Fitting an antibody to ribosomal protein uS3

An arginine sits at the end of a helix, with a lysine on one side and another arginine on the other. This basic cluster, and the helical surface beside it, make up our site on bacterial uS3, a protein of the small ribosomal subunit.

The target sequence is MGQKVNPIGFRVGISRDWSSRWFAGKKDYADFALEDLEIRKILKKKFELAGIKSVDIERSLNEITIIVKVSKPGMVIGKGGLLAEEAKDLLKKATKSKVSLNVEEVKVPEIEAQLVADYICRQLKRRLPYRRVASAAATSAMDRGAKGVRIRLAGLLSGGNSIARTEIVYKGSVPAQTLRADIDYARVHCLMLYGMIGVKVWIYKGELEI

The starting antibody Fv is VH: QVQLQESGPGLVAPSQSLSITCTVSGFSLTGALMNWVRQPPGKGLEWLGMIFTARDTYYNSALKSRLSISKDNSKSQVFLKMNSLHTDDTARYYCARDFYPPMDYWGQGTTLTVSS VL: DIVLTQSPASLSASVGETVTITCRASGNIGKTLAWYQQKQGKSPQLLVYSADYLADGVPSRFSGSGSGTQYSLKINSLQPEDFGSYYCQHEDDGSDTFGGGTKLEIK

Here is the predicted structure of the unmutated complex.
Amino acid sequence: MGQKVNPIGFRVGISRDWSSRWFAGKKDYADFALEDLEIRKILKKKFELAGIKSVDIERSLNEITIIVKVSKPGMVIGKGGLLAEEAKDLLKKATKSKVSLNVEEVKVPEIEAQLVADYICRQLKRRLPYRRVASAAATSAMDRGAKGVRIRLAGLLSGGNSIARTEIVYKGSVPAQTLRADIDYARVHCLMLYGMIGVKVWIYKGELEI
Amino acid sequence: QVQLQESGPGLVAPSQSLSITCTVSGFSLTGALMNWVRQPPGKGLEWLGMIFTARDTYYNSALKSRLSISKDNSKSQVFLKMNSLHTDDTARYYCARDFYPPMDYWGQGTTLTVSS
Amino acid sequence: DIVLTQSPASLSASVGETVTITCRASGNIGKTLAWYQQKQGKSPQLLVYSADYLADGVPSRFSGSGSGTQYSLKINSLQPEDFGSYYCQHEDDGSDTFGGGTKLEIK
Repeated sequence: MGQKVNPIGFRVGISRDWSSRWFAGKKDYADFALEDLEIRKILKKKFELAGIKSVDIERSLNEITIIVKVSKPGMVIGKGGLLAEEAKDLLKKATKSKVSLNVEEVKVPEIEAQLVADYICRQLKRRLPYRRVASAAATSAMDRGAKGVRIRLAGLLSGGNSIARTEIVYKGSVPAQTLRADIDYARVHCLMLYGMIGVKVWIYKGELEI
Repeated sequence: QVQLQESGPGLVAPSQSLSITCTVSGFSLTGALMNWVRQPPGKGLEWLGMIFTARDTYYNSALKSRLSISKDNSKSQVFLKMNSLHTDDTARYYCARDFYPPMDYWGQGTTLTVSS
Repeated sequence: DIVLTQSPASLSASVGETVTITCRASGNIGKTLAWYQQKQGKSPQLLVYSADYLADGVPSRFSGSGSGTQYSLKINSLQPEDFGSYYCQHEDDGSDTFGGGTKLEIK
């Protein structure tokens, strides 16, 4: 289990540009927080195949603006915008607010921790060798501009007749605790036929400008 | 943007060898799984093989003795070689990528005619 | 090796109809099955992977289902652009195979 600092949890409190942004008094805070959770739940379920990196929610007086960053924007927009309109209708019903849904393309999926973790999981399900899967993903991230990569796999990595183990692959270095480091982190629970494999990915993208 | 383009000889005599190159761009070939698929005229798709790394290369069991798949990550190229060609090997040959999210990008294919 | 049997081999339908194409595997493949569409003279395009996950840009009128040895592709409210050939494929690292295909023609 990771005793190390969770880079996403550490950084979310400082850099919030991909999360929720709104102002509320005490009375409305709990309602907005619960509503944000429901919005993310609806979008994750409806668009789980689109490769969601993040869902950013901004609120103004009478309007909710939602920015969905995905690797496959066509899966969210659909032909003639039909899928996006379906999603807006679902969100309008759930929030009883005017909803604006913006879809942004993730241009370099190889350096996005969530997408890399999801890809590793799929390759493990295809029974490709876990060391080579992790190493190739780390190398691809470095090829596409990452400054450091760390990938941790834990579980029955060699199948159901094996012993649980941990495998760590890294390229470059990943600073652990610095406010200037742009570290993208993700964790995926990869459900295999014979059990669960934990996949953790850290991608160092460089220093943030303050 | 992801692009795949096959290039090959077009026409080859029986008993000779085929070499087809798939040139890719817009993604890292190192982390991608690449497939080769063929389609004889008027017939269905036939999977030939796939490559992830040099040590993770898999072939259609019926064709395995005649196939070799390799890649050069630095040149962004995947190679298909097939020996001892028959007229039955006449087909359109495709390369196809599998990457995350699982997305299937196919080249436009290149036609091979095996004729004496 | 796993053998995939697709049915029907051909199918005629009108715009607006709903059709279902089936794929039977010779053994349990644990949802490692994909569906492809190929229009005349074009490269195949992925529709569905892992039995029931839609690929990028695929309209919601397409759906995949199944488990074990029995799998289906359903197309609701056919559109003119849906006519062409459909193939199932087993997604294993050592036995990837295609079904024989289903040609969907306009009535």

Every structure here is predicted, and every verdict on binding is computed from those models rather than measured. Numbering runs sequentially along each chain. Antibody residues are marked heavy or light, and all others belong to the target.

At the outset, our arginine, Arg126, forms salt bridges with heavy Asp98 and light Asp96. Heavy CDR-H2 lies against Leu128, Arg132 and Ala136, while CDR-H3 covers Tyr119. We compare each variant with the reference, the best design so far.

We begin with heavy S28R + light Y49P, and predicted affinity falls sharply. Heavy Ser28, in CDR-H1, hydrogen-bonds to Glu110, Ser140 and Asp143, and light Tyr49, in the framework, rests on Leu49. The variant yields no reliable pose. Arginine may be too large for the serine's niche, or proline may distort the framework; we cannot separate the two.

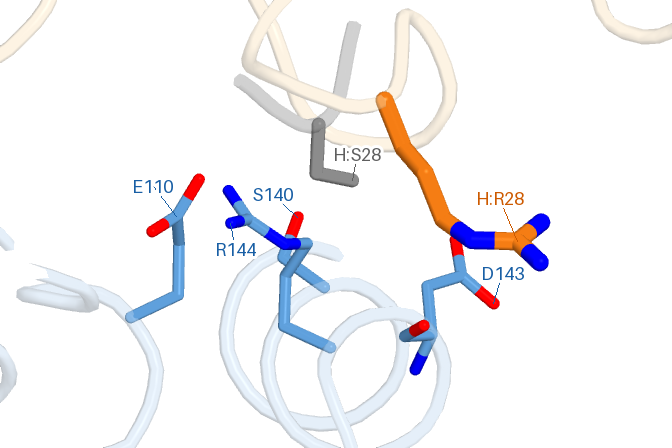
Heavy S28R overlaid on the earlier pose near Glu110, Ser140, Asp143 and Arg144, with the old side chain gray, the new one orange and target residues blue. These views use one predicted model apiece and draw its polar contacts as dashes; the text counts only contacts that most of the models share.

Heavy Y100I, in CDR-H3, is predicted to be beneficial. The tyrosine packs against Leu115 and Tyr119 and hydrogen-bonds to Asp118. Isoleucine gives up Asp118 but keeps the other two, which suggests that a compact hydrophobic side chain suits this patch and that the hydrogen bond is dispensable. This becomes the reference.

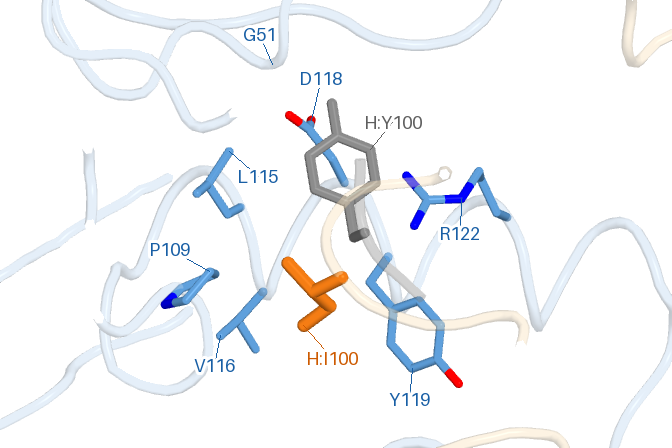
Heavy Y100I among Leu115, Val116, Asp118, Tyr119 and Arg122.

With heavy G31H + light E91Q, we get a far poorer predicted binder. In the reference, the backbone of heavy Gly31 in CDR-H1 hydrogen-bonds to Tyr119 and Ser140, and light Glu91 in CDR-L3 pairs with Arg126. The variant adds bulk at one close contact and removes charge at the other, and no trustworthy pose emerges to show which matters.

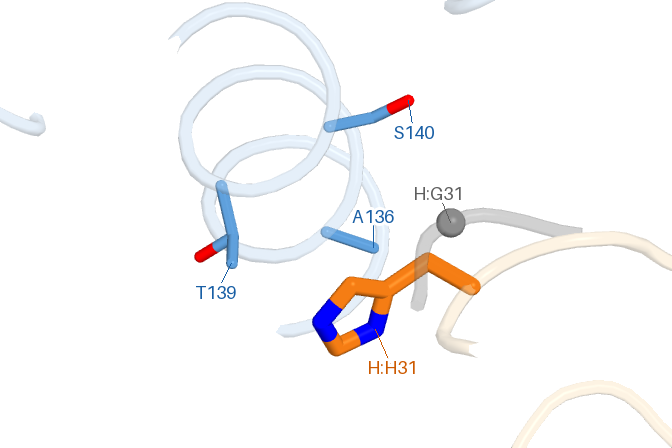
Heavy G31H beside Ala136, Thr139 and Ser140.

Heavy P101Y + light G30I comes out level in the prediction. Heavy Pro101 in CDR-H3 leans on Lys72, whereas the tyrosine only grazes Ala50, Gly51 and Arg122. The light-chain isoleucine in CDR-L1 brushes Leu193, where glycine made no lasting contact. Neither larger side chain seems well seated, and despite a few gains elsewhere, the reference stays.

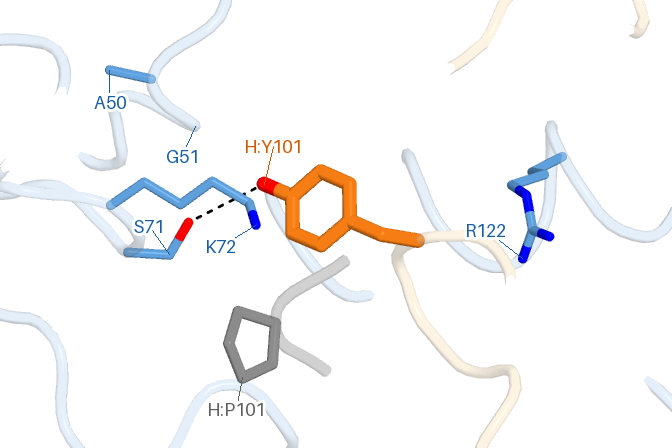
Heavy P101Y near Ala50, Gly51, Lys72 and Arg122, with the old binder overlaid on the new pose.

Heavy G31H + light D93E scores below the reference. The histidine packs on Ala136 in place of glycine's backbone bonds, and light Glu93 in CDR-L3 forms a salt bridge with Arg127, which the aspartate only skimmed. But the pose moves, and heavy Gly26 and Ser28 lose hydrogen bonds to Arg144, Glu110 and Ser140. The new contacts apparently do not cover that cost.

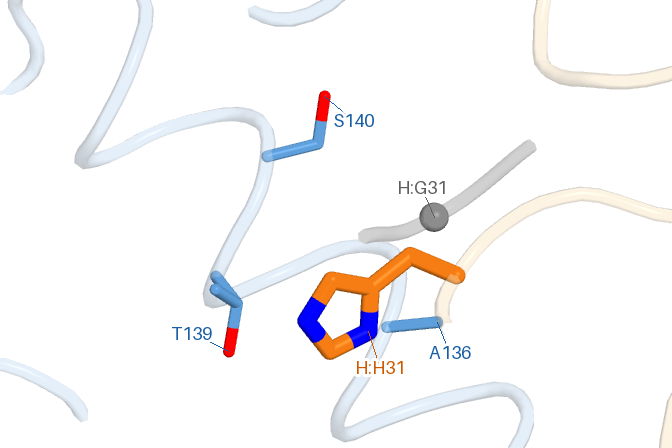
Heavy G31H with Ala136, Thr139 and Ser140.

Next, heavy D56N + F99N is predicted to be strongly deleterious. Heavy Asp56 in CDR-H2 supplies a salt bridge to Arg132, and heavy Phe99 in CDR-H3 packs against Glu110 and Tyr119. The asparagines remove both a charge and an aromatic surface, and the model finds no convincing pose. Either loss could be responsible.

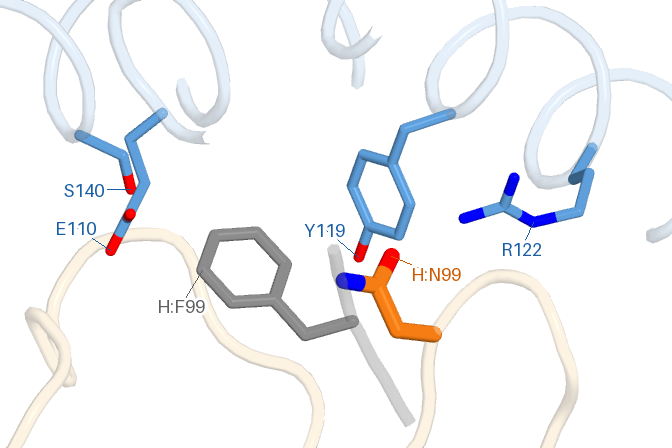
Heavy F99N overlaid on the earlier pose, near Glu110, Tyr119, Arg122 and Ser140.

For heavy G31H + P101Y, predicted affinity rises. The pose shifts and heavy Gly26 and Ser28 again lose hydrogen bonds, but now heavy His31 packs on Thr139 and Ser140 and hydrogen-bonds to Asp143. Heavy Tyr101 lies against Pro109 and Leu115, a nonpolar surface that suits its ring better, we might infer, than its earlier surroundings. Neither substitution brought a gain with its previous partners, so they may depend on each other. We carry both forward.

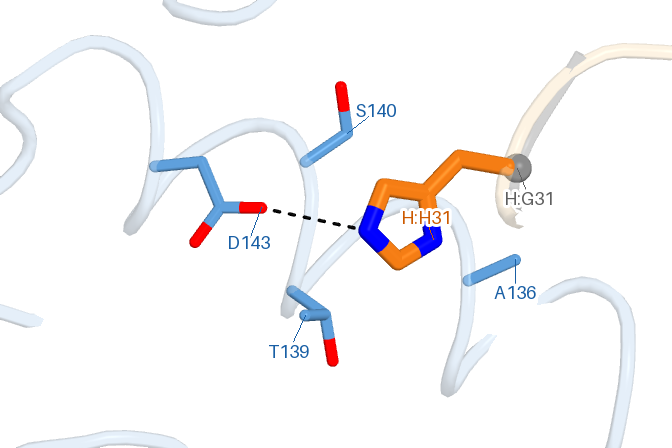
Heavy G31H near Ala136, Thr139, Ser140 and Asp143, with the old binder overlaid on the new pose.

Heavy H31G + I100Y restores two starting residues and comes out behind in the prediction. The glycine's backbone bonds return, as do those of heavy Gly26 and Ser28, but the histidine's bond to Asp143 goes. Heavy Tyr100 hydrogen-bonds to the backbone of Pro109, while heavy Tyr101 loses its packing there. The tyrosine at heavy 101 thus seems to need at least one of the two substitutions just undone.

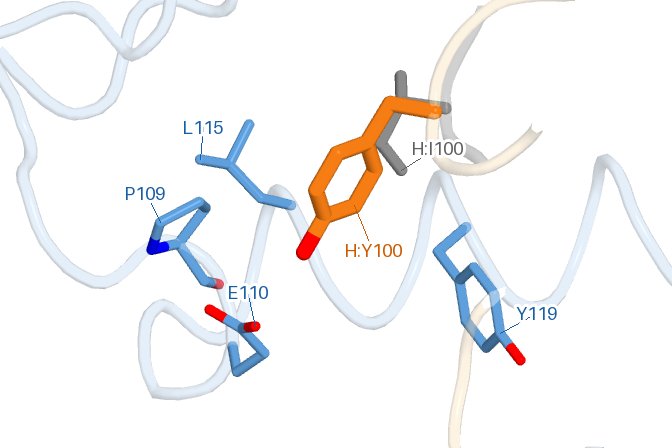
Heavy I100Y near Pro109, Glu110, Leu115 and Tyr119, with the old binder overlaid on the new pose.

Predicted affinity falls with heavy Y105F + light E91Q. Heavy position 105, in CDR-H3, has no stable target contact with either ring. Light Glu91, however, bridges to both Arg122 and Arg126, and glutamine offers them only hydrogen bonds and some packing. Light Asp93 also loses its backbone bond to Lys125 as the pose moves. The missing charge is the likelier cause, though it is not isolated.

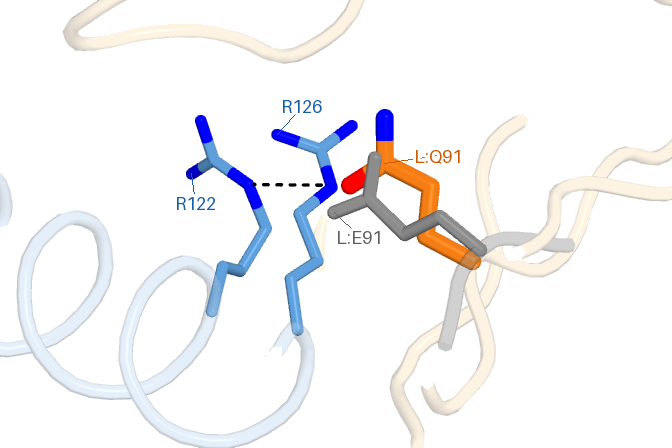
Light E91Q with Arg122 and Arg126.

Light D93E on its own is predicted to be neutral. The aspartate now has a salt bridge to Arg127 and a backbone bond to Lys125; in a shifted pose, glutamate merely packs on Arg127. The contacts do not explain why these losses cost so little. We keep the aspartate.

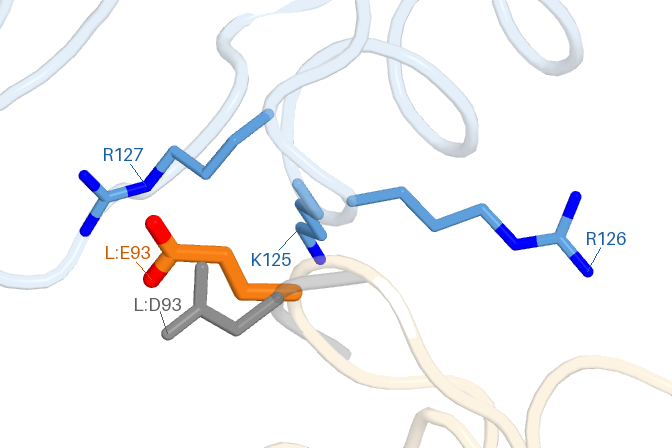
Light D93E near Lys125, Arg126 and Arg127, with the old binder overlaid on the new pose.

Heavy Y58W + D98E gives a poorer predicted binder. Tryptophan in CDR-H2 packs on Leu128 just as tyrosine does. In CDR-H3, heavy Asp98 pairs with Arg122 and Arg126, but the longer glutamate keeps only Arg126. The pose shifts and heavy Leu33 loses Arg126, so the added bulk may unsettle the fit, though we cannot blame either substitution alone.

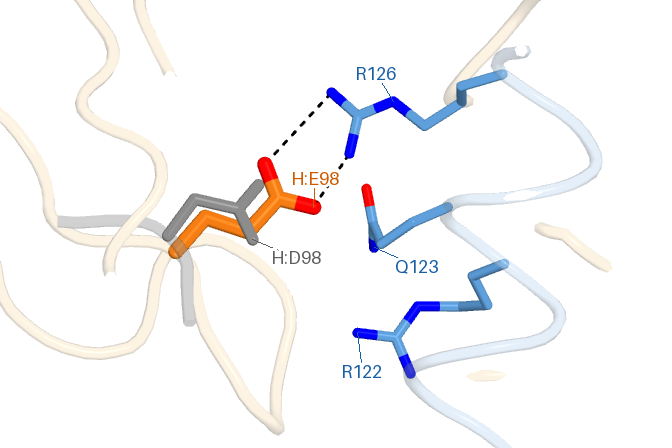
Heavy D98E with Arg122, Gln123 and Arg126.

Light E91Q + D92Y scores above the reference. Light Gln91 trades two salt bridges for packing on Arg126, and heavy Asp98 lets go of Arg122. But where light Asp92 hardly reached the target, tyrosine lies against Lys125 and Leu193. The shifted pose also brings in CDR-L1: light Asn28 meets Leu193, and light Gly30 and Thr32 meet Lys125. Since E91Q accompanied predicted losses before, the tyrosine plausibly drives the gain, its ring suiting leucine and the lysine's hydrocarbon stem. Both substitutions enter the reference.

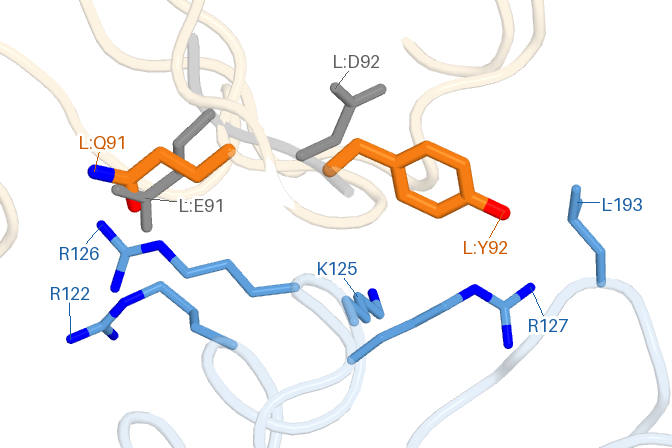
Light E91Q + D92Y among Arg122, Lys125, Arg126, Arg127 and Leu193.

Light G94E, in CDR-L3, leaves predicted affinity essentially unchanged. Either residue makes the same backbone-to-backbone hydrogen bond with Arg126, and the added carboxylate finds no partner. An acid near a basic patch is evidently not enough, and the glycine stays.

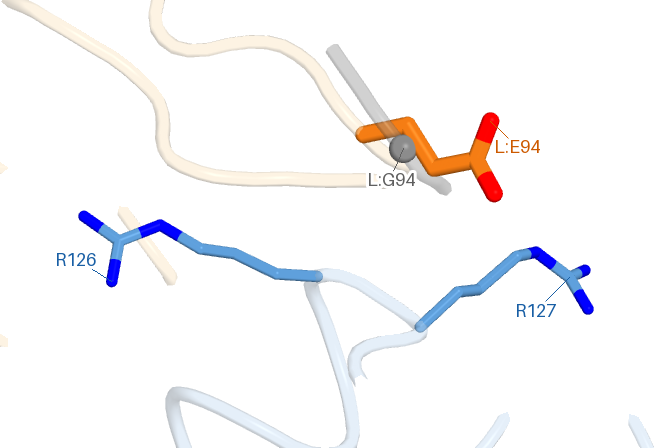
Light G94E beside Arg126 and Arg127.

Heavy D98E + light G30I scores about even with the reference. Heavy Asp98 now pairs only with Arg126, and glutamate does the same. Light Ile30 preserves glycine's backbone bond to Lys125 and adds packing on Lys125 and Leu193, but light Tyr92 loses Lys125. This looks like an exchange of contacts, and we adopt neither substitution.

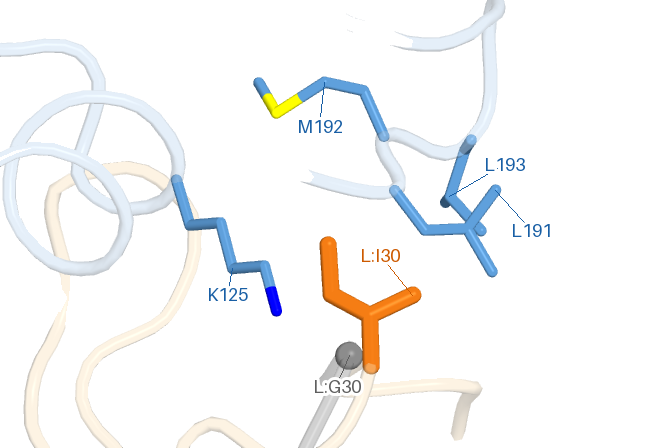
Light G30I near Lys125, Leu191, Met192 and Leu193.

The best design therefore carries heavy G31H + Y100I + P101Y and light E91Q + D92Y. It is a far better predicted binder than the start, with a confidently modelled interface.

Its sequence is VH: QVQLQESGPGLVAPSQSLSITCTVSGFSLTHALMNWVRQPPGKGLEWLGMIFTARDTYYNSALKSRLSISKDNSKSQVFLKMNSLHTDDTARYYCARDFIYPMDYWGQGTTLTVSS VL: DIVLTQSPASLSASVGETVTITCRASGNIGKTLAWYQQKQGKSPQLLVYSADYLADGVPSRFSGSGSGTQYSLKINSLQPEDFGSYYCQHQYDGSDTFGGGTKLEIK

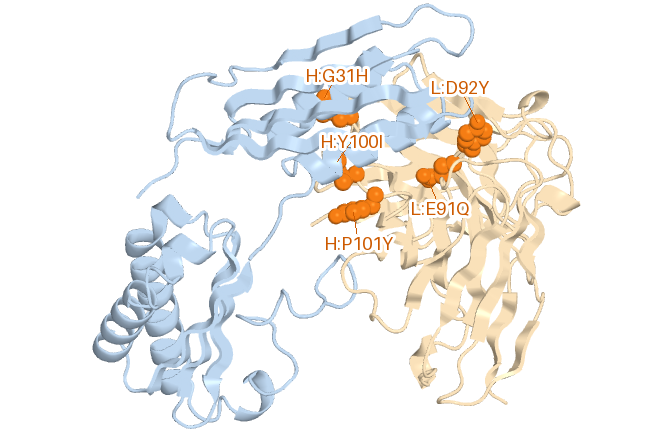
The whole final complex, with the target pale blue, the binder pale orange and side chains that differ from the start shown as orange spheres.

So what does this target want? The predictions favor acids that actually reach its arginines: heavy 98 and light 96 at Arg126, heavy 56 at Arg132 and light 93 at Arg127. Around them they favor packing, with phenylalanine at heavy 52 against Leu128 and Ala136, phenylalanine and isoleucine at heavy 99 and 100 over Tyr119, and tyrosine at light 92 against Lys125 and Leu193. Histidine at heavy 31, reaching Asp143, is favored together with tyrosine at heavy 101 on Pro109 and Leu115.

The predictions give no reward for lengthening acids or adding unpaired ones, and they tolerate losing the charge at light 91 only alongside the neighboring tyrosine. On the evidence of paired substitutions, they argue against arginine at heavy 28 with proline at light 49, and against stripping the charge from heavy 56 together with the ring from heavy 99.